Student: The target is a RING-type domain-containing protein from Eumetazoa, possibly just one domain of it: MHIDMLMERRIKLEALNNHIICTICQGYLIDATTVTECLHTFCKSCLVKHLEENNTCPTCQQVIHQSHPLNYISFDRTMQDIVYKLVPELQDSEFLEQTTVVGYFPTP

The starting nanobody, numbered sequentially along its chain, is: EVQLVESGGGLVQAGGSLRLSCAASGSIFSLSINRWYRQAPGKQRELVASIFITGNTEYVDSVKGRFTISRDNAENTLYLQMNSLKPEDTAVYYCWDFNPIRGSDDYWGQGTQVTVSS

Co-folded model of the target and the binder:
């Protein structure tokens, strides 16, 4: 057995991306939010936006709730922690936006 | 504040081509989903094409093989190349921007008219 087979196994990003990417935007999960019935996870902003015009899960098409779908989604701390551990740069991008931008908070 | 300005629309004969542009200010397209929508007279607005954060693209079946969505992230400009145009492509075309980091608000341009004569 060759020693360099033990040095480093590079995790194939494609396989991990299936679990840490929002299928709505195809970016890494931001404020990971899970539909409580079917356990599919999306960015909070993406899921909330989808639910303005729909009441279904974007992945499985199951109805989340006929009239109050926002009551049946929740922040997934565990999933968000996994994303930050795998892609720590994601936290830095959000920090940089806070330090450089007046226009991110529109005035009334 | 995100502002989107479409250009490149006009009158063209069937079988012709047009290239639409959408210039953005106040957005970062490398962190956004961008789309083209269209609305024909008396009809509901419909999705035409999407480009995702990864750069992957999707199209409604009626335009596949004829239309190409693309963008230049450095210039914050979205494009729609429209080939083999048909009279049924006549509509006002709208640029759309959505950035998941900024929250759930989306932004629309004011639209550019495309008219395809037979």
């Amino acid at each position: 057995m060759h020693i360099d087979m033990l040095m480093e196994r590079r995790i194939k990003l494609e396989a991990l991306n299936n679990h840490i990417i929002c299928t709505i935007c195809q970016g890494y999960l931001i404020d990971a939010t899970t539909v409580t019935e079917c356990l599919h996870t999306f960015c909070k902003s993406c899921l909330v936006k989808h639910l303005e015009e729909n009441n279904t899960c974007p992945t499985c098409q199951q109805v989340i709730h006929q009239s109050h779908p926002l009551n049946y989604i929740s922040f997934d701390r565990t999933m968000q922690d996994i994303v930050y551990k795998l892609v720590p740069e994601l936290q830095d991008s959000e920090f940089l936006e806070q330090t450089t931008v007046v226009g991110y908070f529109p005035t009334p | 504040e995100v502002q989107l300005v479409e250009s490149g629309g006009g009158l063209v004969q069937a079988g012709g081509s047009l290239r639409l542009s959408c210039a953005a200010s106040g957005s970062i397209f490398s962190l956004s989903i961008n789309r083209w929508y269209r609305q024909a007279p008396g009809k509901q607005r419909e999705l035409v094409a999407s480009i995702f954060i990864t750069g992957n693209t999707e199209y409604v079946d009626s335009v596949k093989g004829r239309f190409t969505i693309s963008r230049d992230n450095a210039e914050n400009t979205l494009y729609l190349q429209m080939n083999s145009l048909k009279p049924e492509d006549t509509a006002v075309y709208y640029c759309w921007d959505f950035n998941p980091i900024r929250g759930s608000d989306d932004y629309w341009g004011q639209g550019t008219q495309v008219t395809v004569s037979s």

Tutor: Every structure here is a model of target and binder together, and every outcome is a prediction from such models, not a measurement.

Student: What does S104T do in the binder's CDR3?

Tutor: It is predicted to stabilize the complex. Serine only grazes target S45, V48, K49 and E52. Threonine rests against S45 and V48, and its backbone hydrogen-bonds to K49. The added methyl group may help it sit against this helix. This variant becomes the parent.

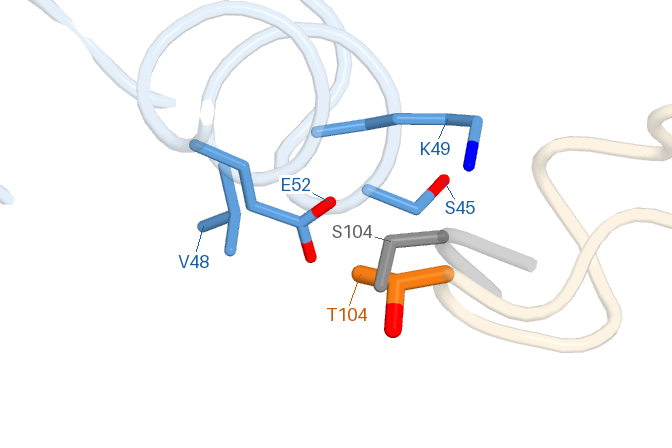
S104T beside target S45, V48, K49 and E52, with the old side chain gray, the new one orange and target residues blue. These views use one predicted model apiece and draw its polar contacts as dashes; a bond that most other predictions lack is treated as absent in the text.

Student: What about F52S+T54Q in CDR2, combined with F98I in CDR3?

Tutor: The calculation strongly disfavors F52S+T54Q+F98I, and finds no reliable binding arrangement. In the parent, F52 lies against target I24, C25 and Q26, T54 hydrogen-bonds to Q26, and F98 covers S45, C46 and K49. Removing both aromatic rings plausibly costs too much contact surface, but no single mutation can be blamed.

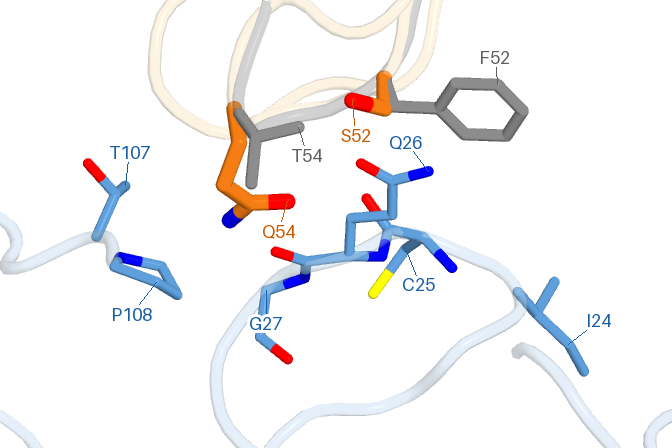
T54Q and F52S, overlaid on the parent's pose, near target I24, C25, Q26 and G27.

Student: And F52L by itself?

Tutor: That is predicted to destabilize the complex. Leucine keeps target Q26 but loses I24 and C25. The binder shifts, and although its N56 now leans on Q26, its N99, I101 and R102 all lose their interactions with target E97. A broad ring seems to hold the pose in a way that leucine cannot, so F52 stays.

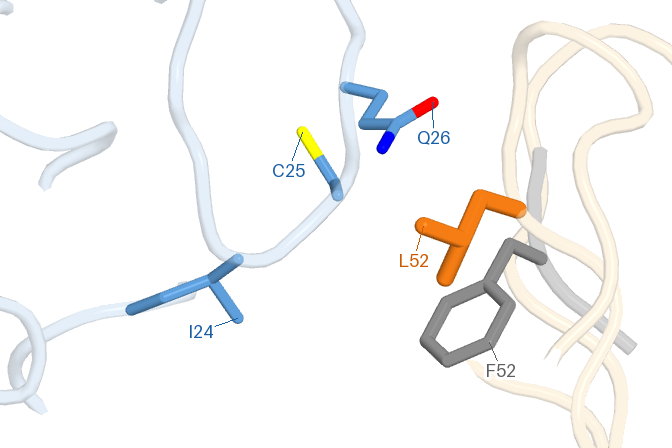
F52L next to target I24, C25 and Q26.

Student: How does T54N fare?

Tutor: It is favored by the calculation and carried forward. Asparagine, like threonine, touches and hydrogen-bonds to target Q26, and its amide is a natural partner for glutamine. Elsewhere, binder I101 picks up target Q98. With the local contacts unchanged, the reason for the gain is unclear.

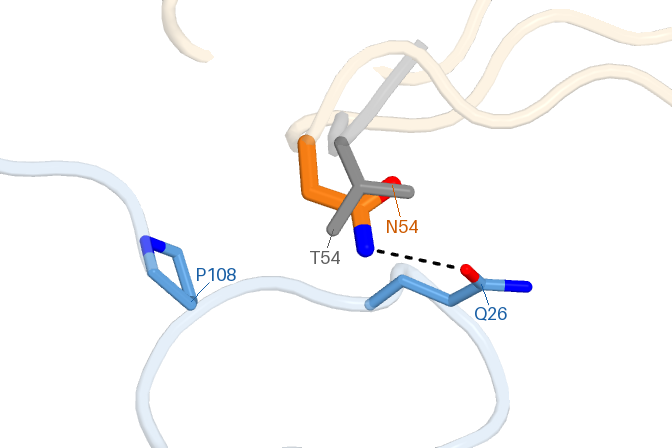
T54N with target Q26 and P108.

Student: What if T104S restores the original serine?

Tutor: The prediction hardly moves. Serine keeps target V48 but loses the S45 contact and the backbone hydrogen bond to K49, while binder I101 lets go of Q98. Threonine's earlier advantage may therefore depend on context, though the parent keeps it.

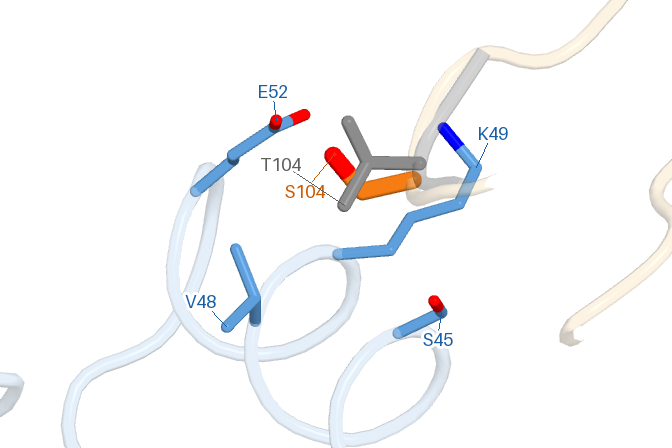
T104S alongside target S45, V48, K49 and E52.

Student: What comes of I28N+L31Q in CDR1, together with P100R in CDR3?

Tutor: I28N+L31Q+P100R is predicted to stabilize the complex, and becomes the parent. Proline contacts target C25, C43 and C46. Arginine keeps C25, C43 and the backbone hydrogen bond to S45, trades C46 for I30, and adds a hydrogen bond to the backbone of Y28. Its long chain and polar tip suit that mix.

Binder position 28 skims target E97 before and after, while position 31 goes from resting on E97 to brushing it and I30. Binder N99 and R102 lose E97, and I101 loses Q98. Arginine is a tempting explanation, but its effect is not isolated.

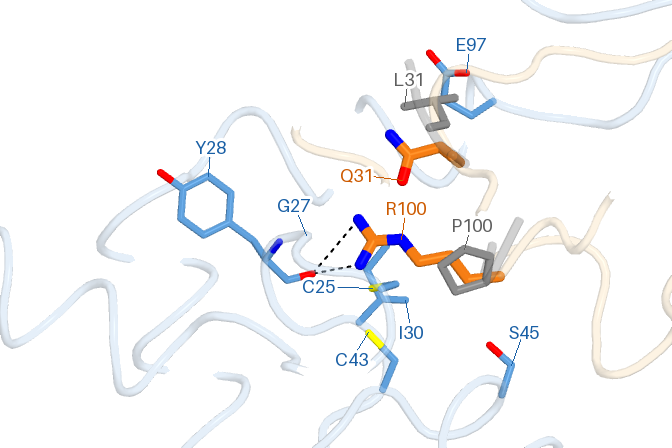
P100R and L31Q among target C25, Y28, I30, C43, S45 and E97.

Student: How about I33F+W96L+T104K?

Tutor: This variant is disfavored by the calculation. In CDR1, I33 fits against target I24 and C25, whereas phenylalanine only grazes I24. In CDR3, W96L gives up a faint contact with K49, and T104K leaves S45 and V48 to hover by K49 and E52. Binder N28 gains a hold on target E97, apparently too little to offset the looser fit. The damage cannot be assigned to one mutation.

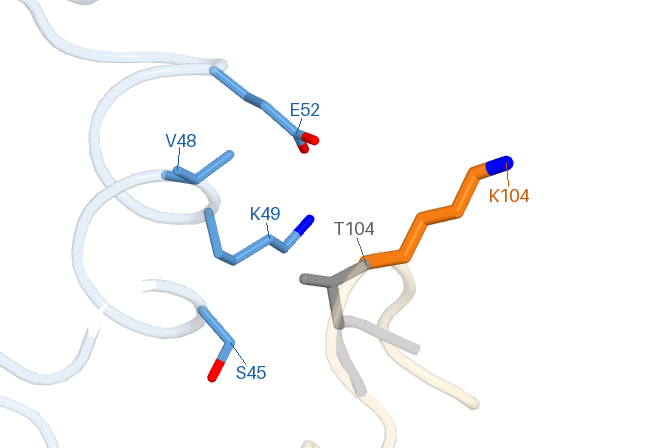
T104K near target S45, V48, K49 and E52.

Student: What does G26Y do in CDR1?

Tutor: It leaves predicted stability about the same. Glycine is only just in reach of target V101, and tyrosine finds no lasting partner, although binder I101 gains target F105. A large ring seems to add little this far out, and the parent stands.

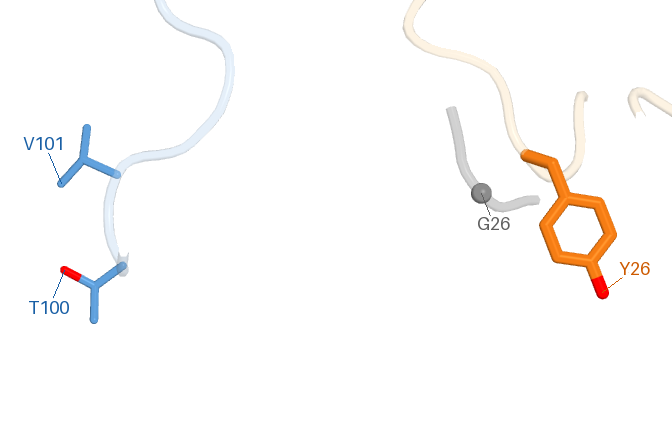
G26Y with target T100 and V101.

Student: And I53L in CDR2?

Tutor: The calculation is indifferent. Both side chains lie against target C25 and G27, and both residues make the same backbone-to-backbone hydrogen bond with C25. That bond needs no particular side chain, which may explain why a similar hydrophobic one serves equally well.

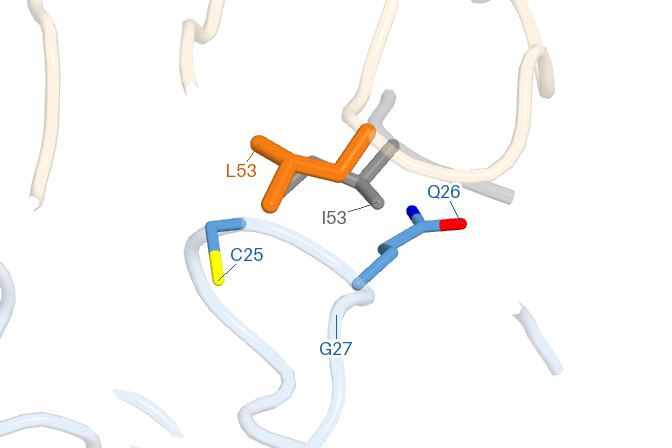
I53L against target C25, Q26 and G27.

Student: What happens with D106R in CDR3?

Tutor: The complex is predicted to be destabilized. Aspartate forms a salt bridge with target K49. Arginine still touches that lysine, but now puts positive charge beside positive charge. It makes a new salt bridge with target E53, which apparently does not make up for the reversal. D106 is kept.

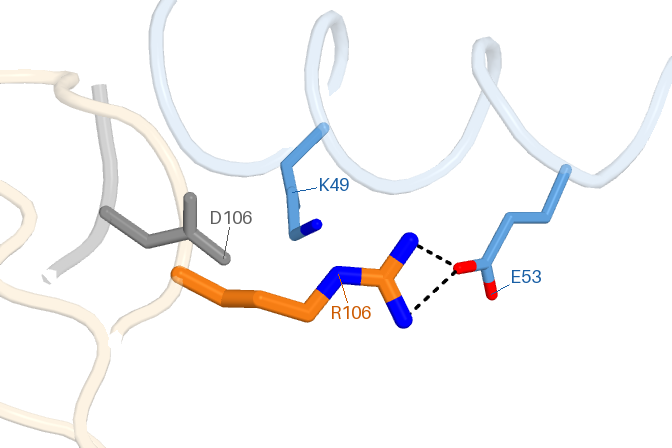
D106R with target K49 and E53.

Student: What about T104I?

Tutor: It is neither favored nor disfavored. Isoleucine sits on target S45 and V48 just as threonine does, suggesting that the hydroxyl is dispensable. Binder N28 gains a hydrogen bond to the backbone of target E97, and binder S30 reaches T99, without any net benefit.

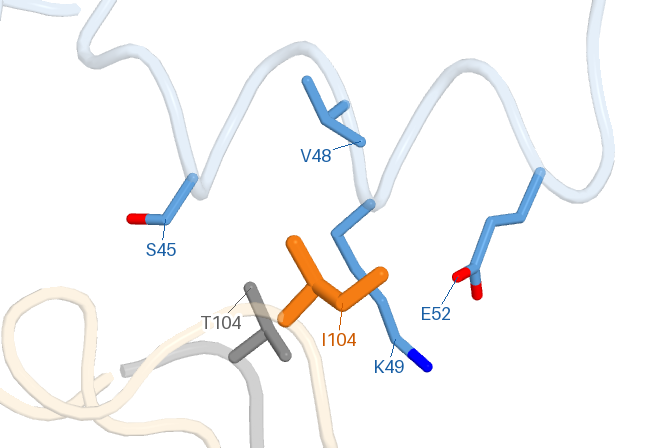
T104I beside target S45, V48, K49 and E52.

Student: How does F52Y compare with the parent?

Tutor: The two come out about level in the calculation. Tyrosine retains target C25 and Q26, though it loses I24. Set beside leucine, this suggests that keeping an aromatic ring, and perhaps the C25 contact, matters more than touching I24.

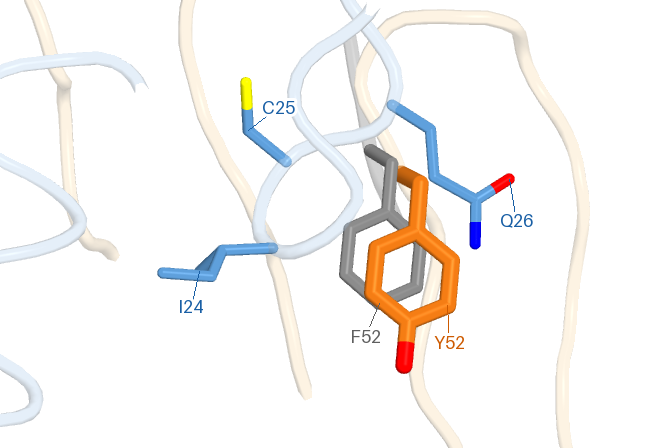
F52Y near target I24, C25 and Q26.

Student: What does S30N bring to CDR1?

Tutor: No real change in predicted stability. Serine has no consistent partner, whereas asparagine hydrogen-bonds to the backbones of target E97 and Q98, touches T99, and bonds to T100 through its own backbone. Binder N28, Q31 and N73 add hydrogen bonds to the same stretch. This target loop may be flexible and exposed, so that new bonds merely replace those with water. The mutation is not retained.

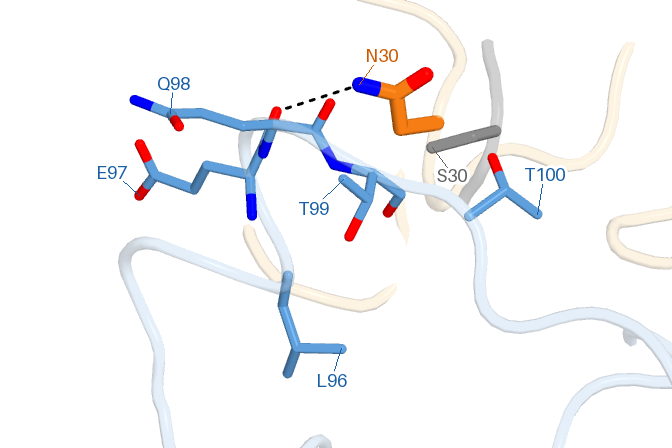
S30N along target L96, E97, Q98, T99 and T100.

Student: And the combination G26Y+S30N+I101N?

Tutor: The calculation rates it much like the parent. Binder Y26 again has no partner, and N30 now only brushes target G103 and F105, so its earlier hydrogen bonds are not dependable. In CDR3, I101 rests on target I30 and E97, while asparagine just skims I30. Binder T104 gains K49. At least in this combination, a hydrophobic residue at 101 is not required.

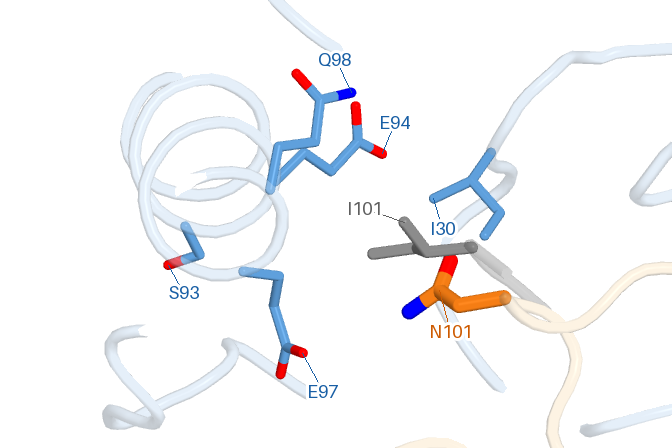
I101N with target I30, S93, E94, E97 and Q98.

Student: What about S30R+N54L+I101M?

Tutor: Predicted stability is essentially unchanged, although the pose shifts. Binder position 30 remains without a steady contact. Leucine at 54 gives up the hydrogen bond to target Q26 and instead lies across Q26, G27 and Y28. Methionine at 101 keeps target I30 and E97 and adds E94, while binder W96 and T104 settle against K49. The extra contact surface may balance the lost bond.

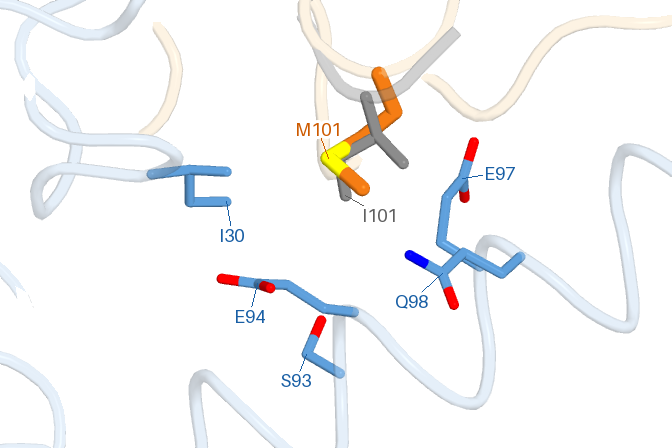
I101M with target I30, S93, E94, E97 and Q98.

Student: What if S30G removes that side chain altogether?

Tutor: The calculation shows no preference. Neither serine nor glycine engages the target consistently, which fits binder position 30 contributing little.

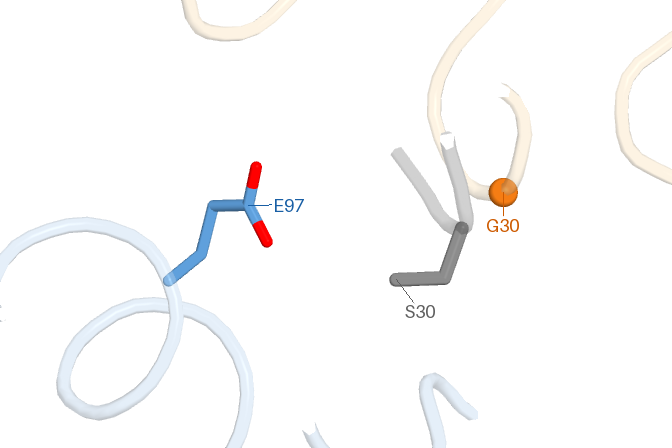
S30G and target E97.

Student: How does N28E+Q31L+R100G do?

Tutor: It is predicted to destabilize the complex severely, leaving no trustworthy pose. In the parent, binder N28 and Q31 make only glancing contacts, while R100 engages target C25, Y28, I30, C43 and S45. Glycine removes that side chain and makes CDR3 more flexible, so it is the likeliest cause, especially as earlier parents tolerate L31. Still, E28 could be repelled by target E97, and the effects are not separated.

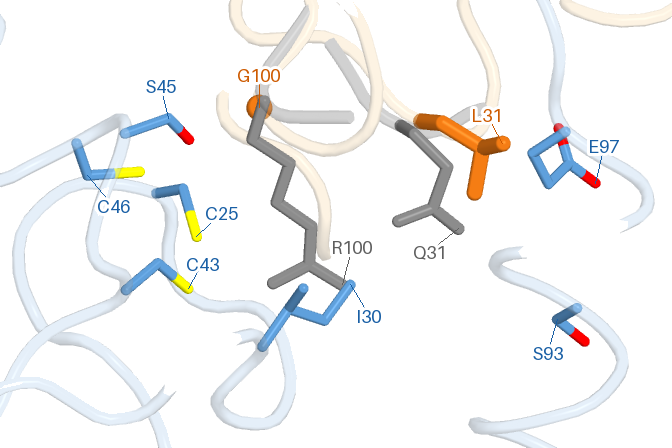
R100G and Q31L, overlaid on the parent's pose, near target C25, I30, C43, S45, C46 and E97.

Student: What does N56H do in CDR2?

Tutor: It has no appreciable effect on the prediction. Asparagine hydrogen-bonds to target Q26, and histidine makes no lasting contact. The bond appears expendable, perhaps because binder F52 and N54 also engage Q26. The parent stays.

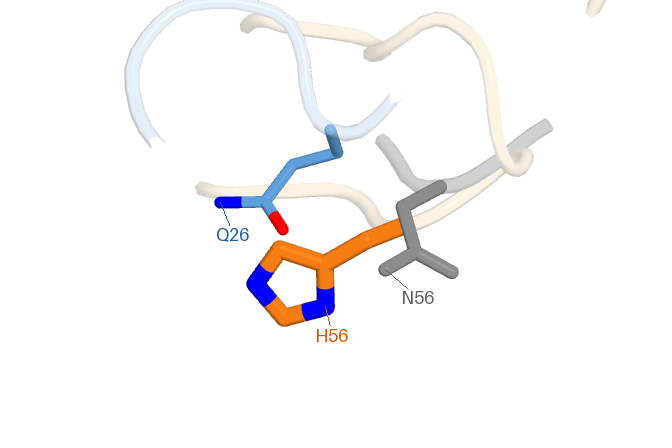
N56H beside target Q26.

Student: Which design comes out best overall?

Tutor: The parent carrying I28N+L31Q+T54N+P100R+S104T, which the calculation strongly favors over the start and models with a confident interface: EVQLVESGGGLVQAGGSLRLSCAASGSNFSQSINRWYRQAPGKQRELVASIFINGNTEYVDSVKGRFTISRDNAENTLYLQMNSLKPEDTAVYYCWDFNRIRGTDDYWGQGTQVTVSS

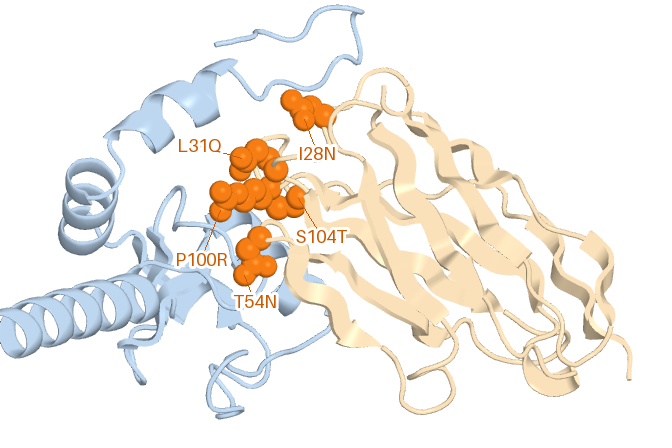
The final complex, with the target pale blue, the binder pale orange and side chains that differ from the start as orange spheres.

Student: So what does this target want from a binder?

Tutor: The predictions favor gripping both the target's I24 to Y28 loop and its S45 to K49 helix. At the loop, they favor an aromatic ring at binder 52, either phenylalanine or tyrosine, and isoleucine or leucine at 53, whose backbone pairs with target C25. Asparagine at 54 is preferred to threonine beside Q26. Binder R100 links the two regions, though its benefit is seen only alongside other mutations.

At the helix, the predictions favor aspartate at binder 106 facing target K49, and accept serine, threonine or isoleucine at 104. Binder I33 on the loop and F98 on the helix are worth keeping, although the evidence comes only from combined mutations. Binder positions 26, 30, 56 and 101 look tolerant, and extra hydrogen bonds to target E97 through T100 bring no predicted gain.

Avoid a smaller, nonaromatic residue at 52 and positive charge at 106, and be wary of glycine at 100, a bulky ring at 33 or lysine at 104.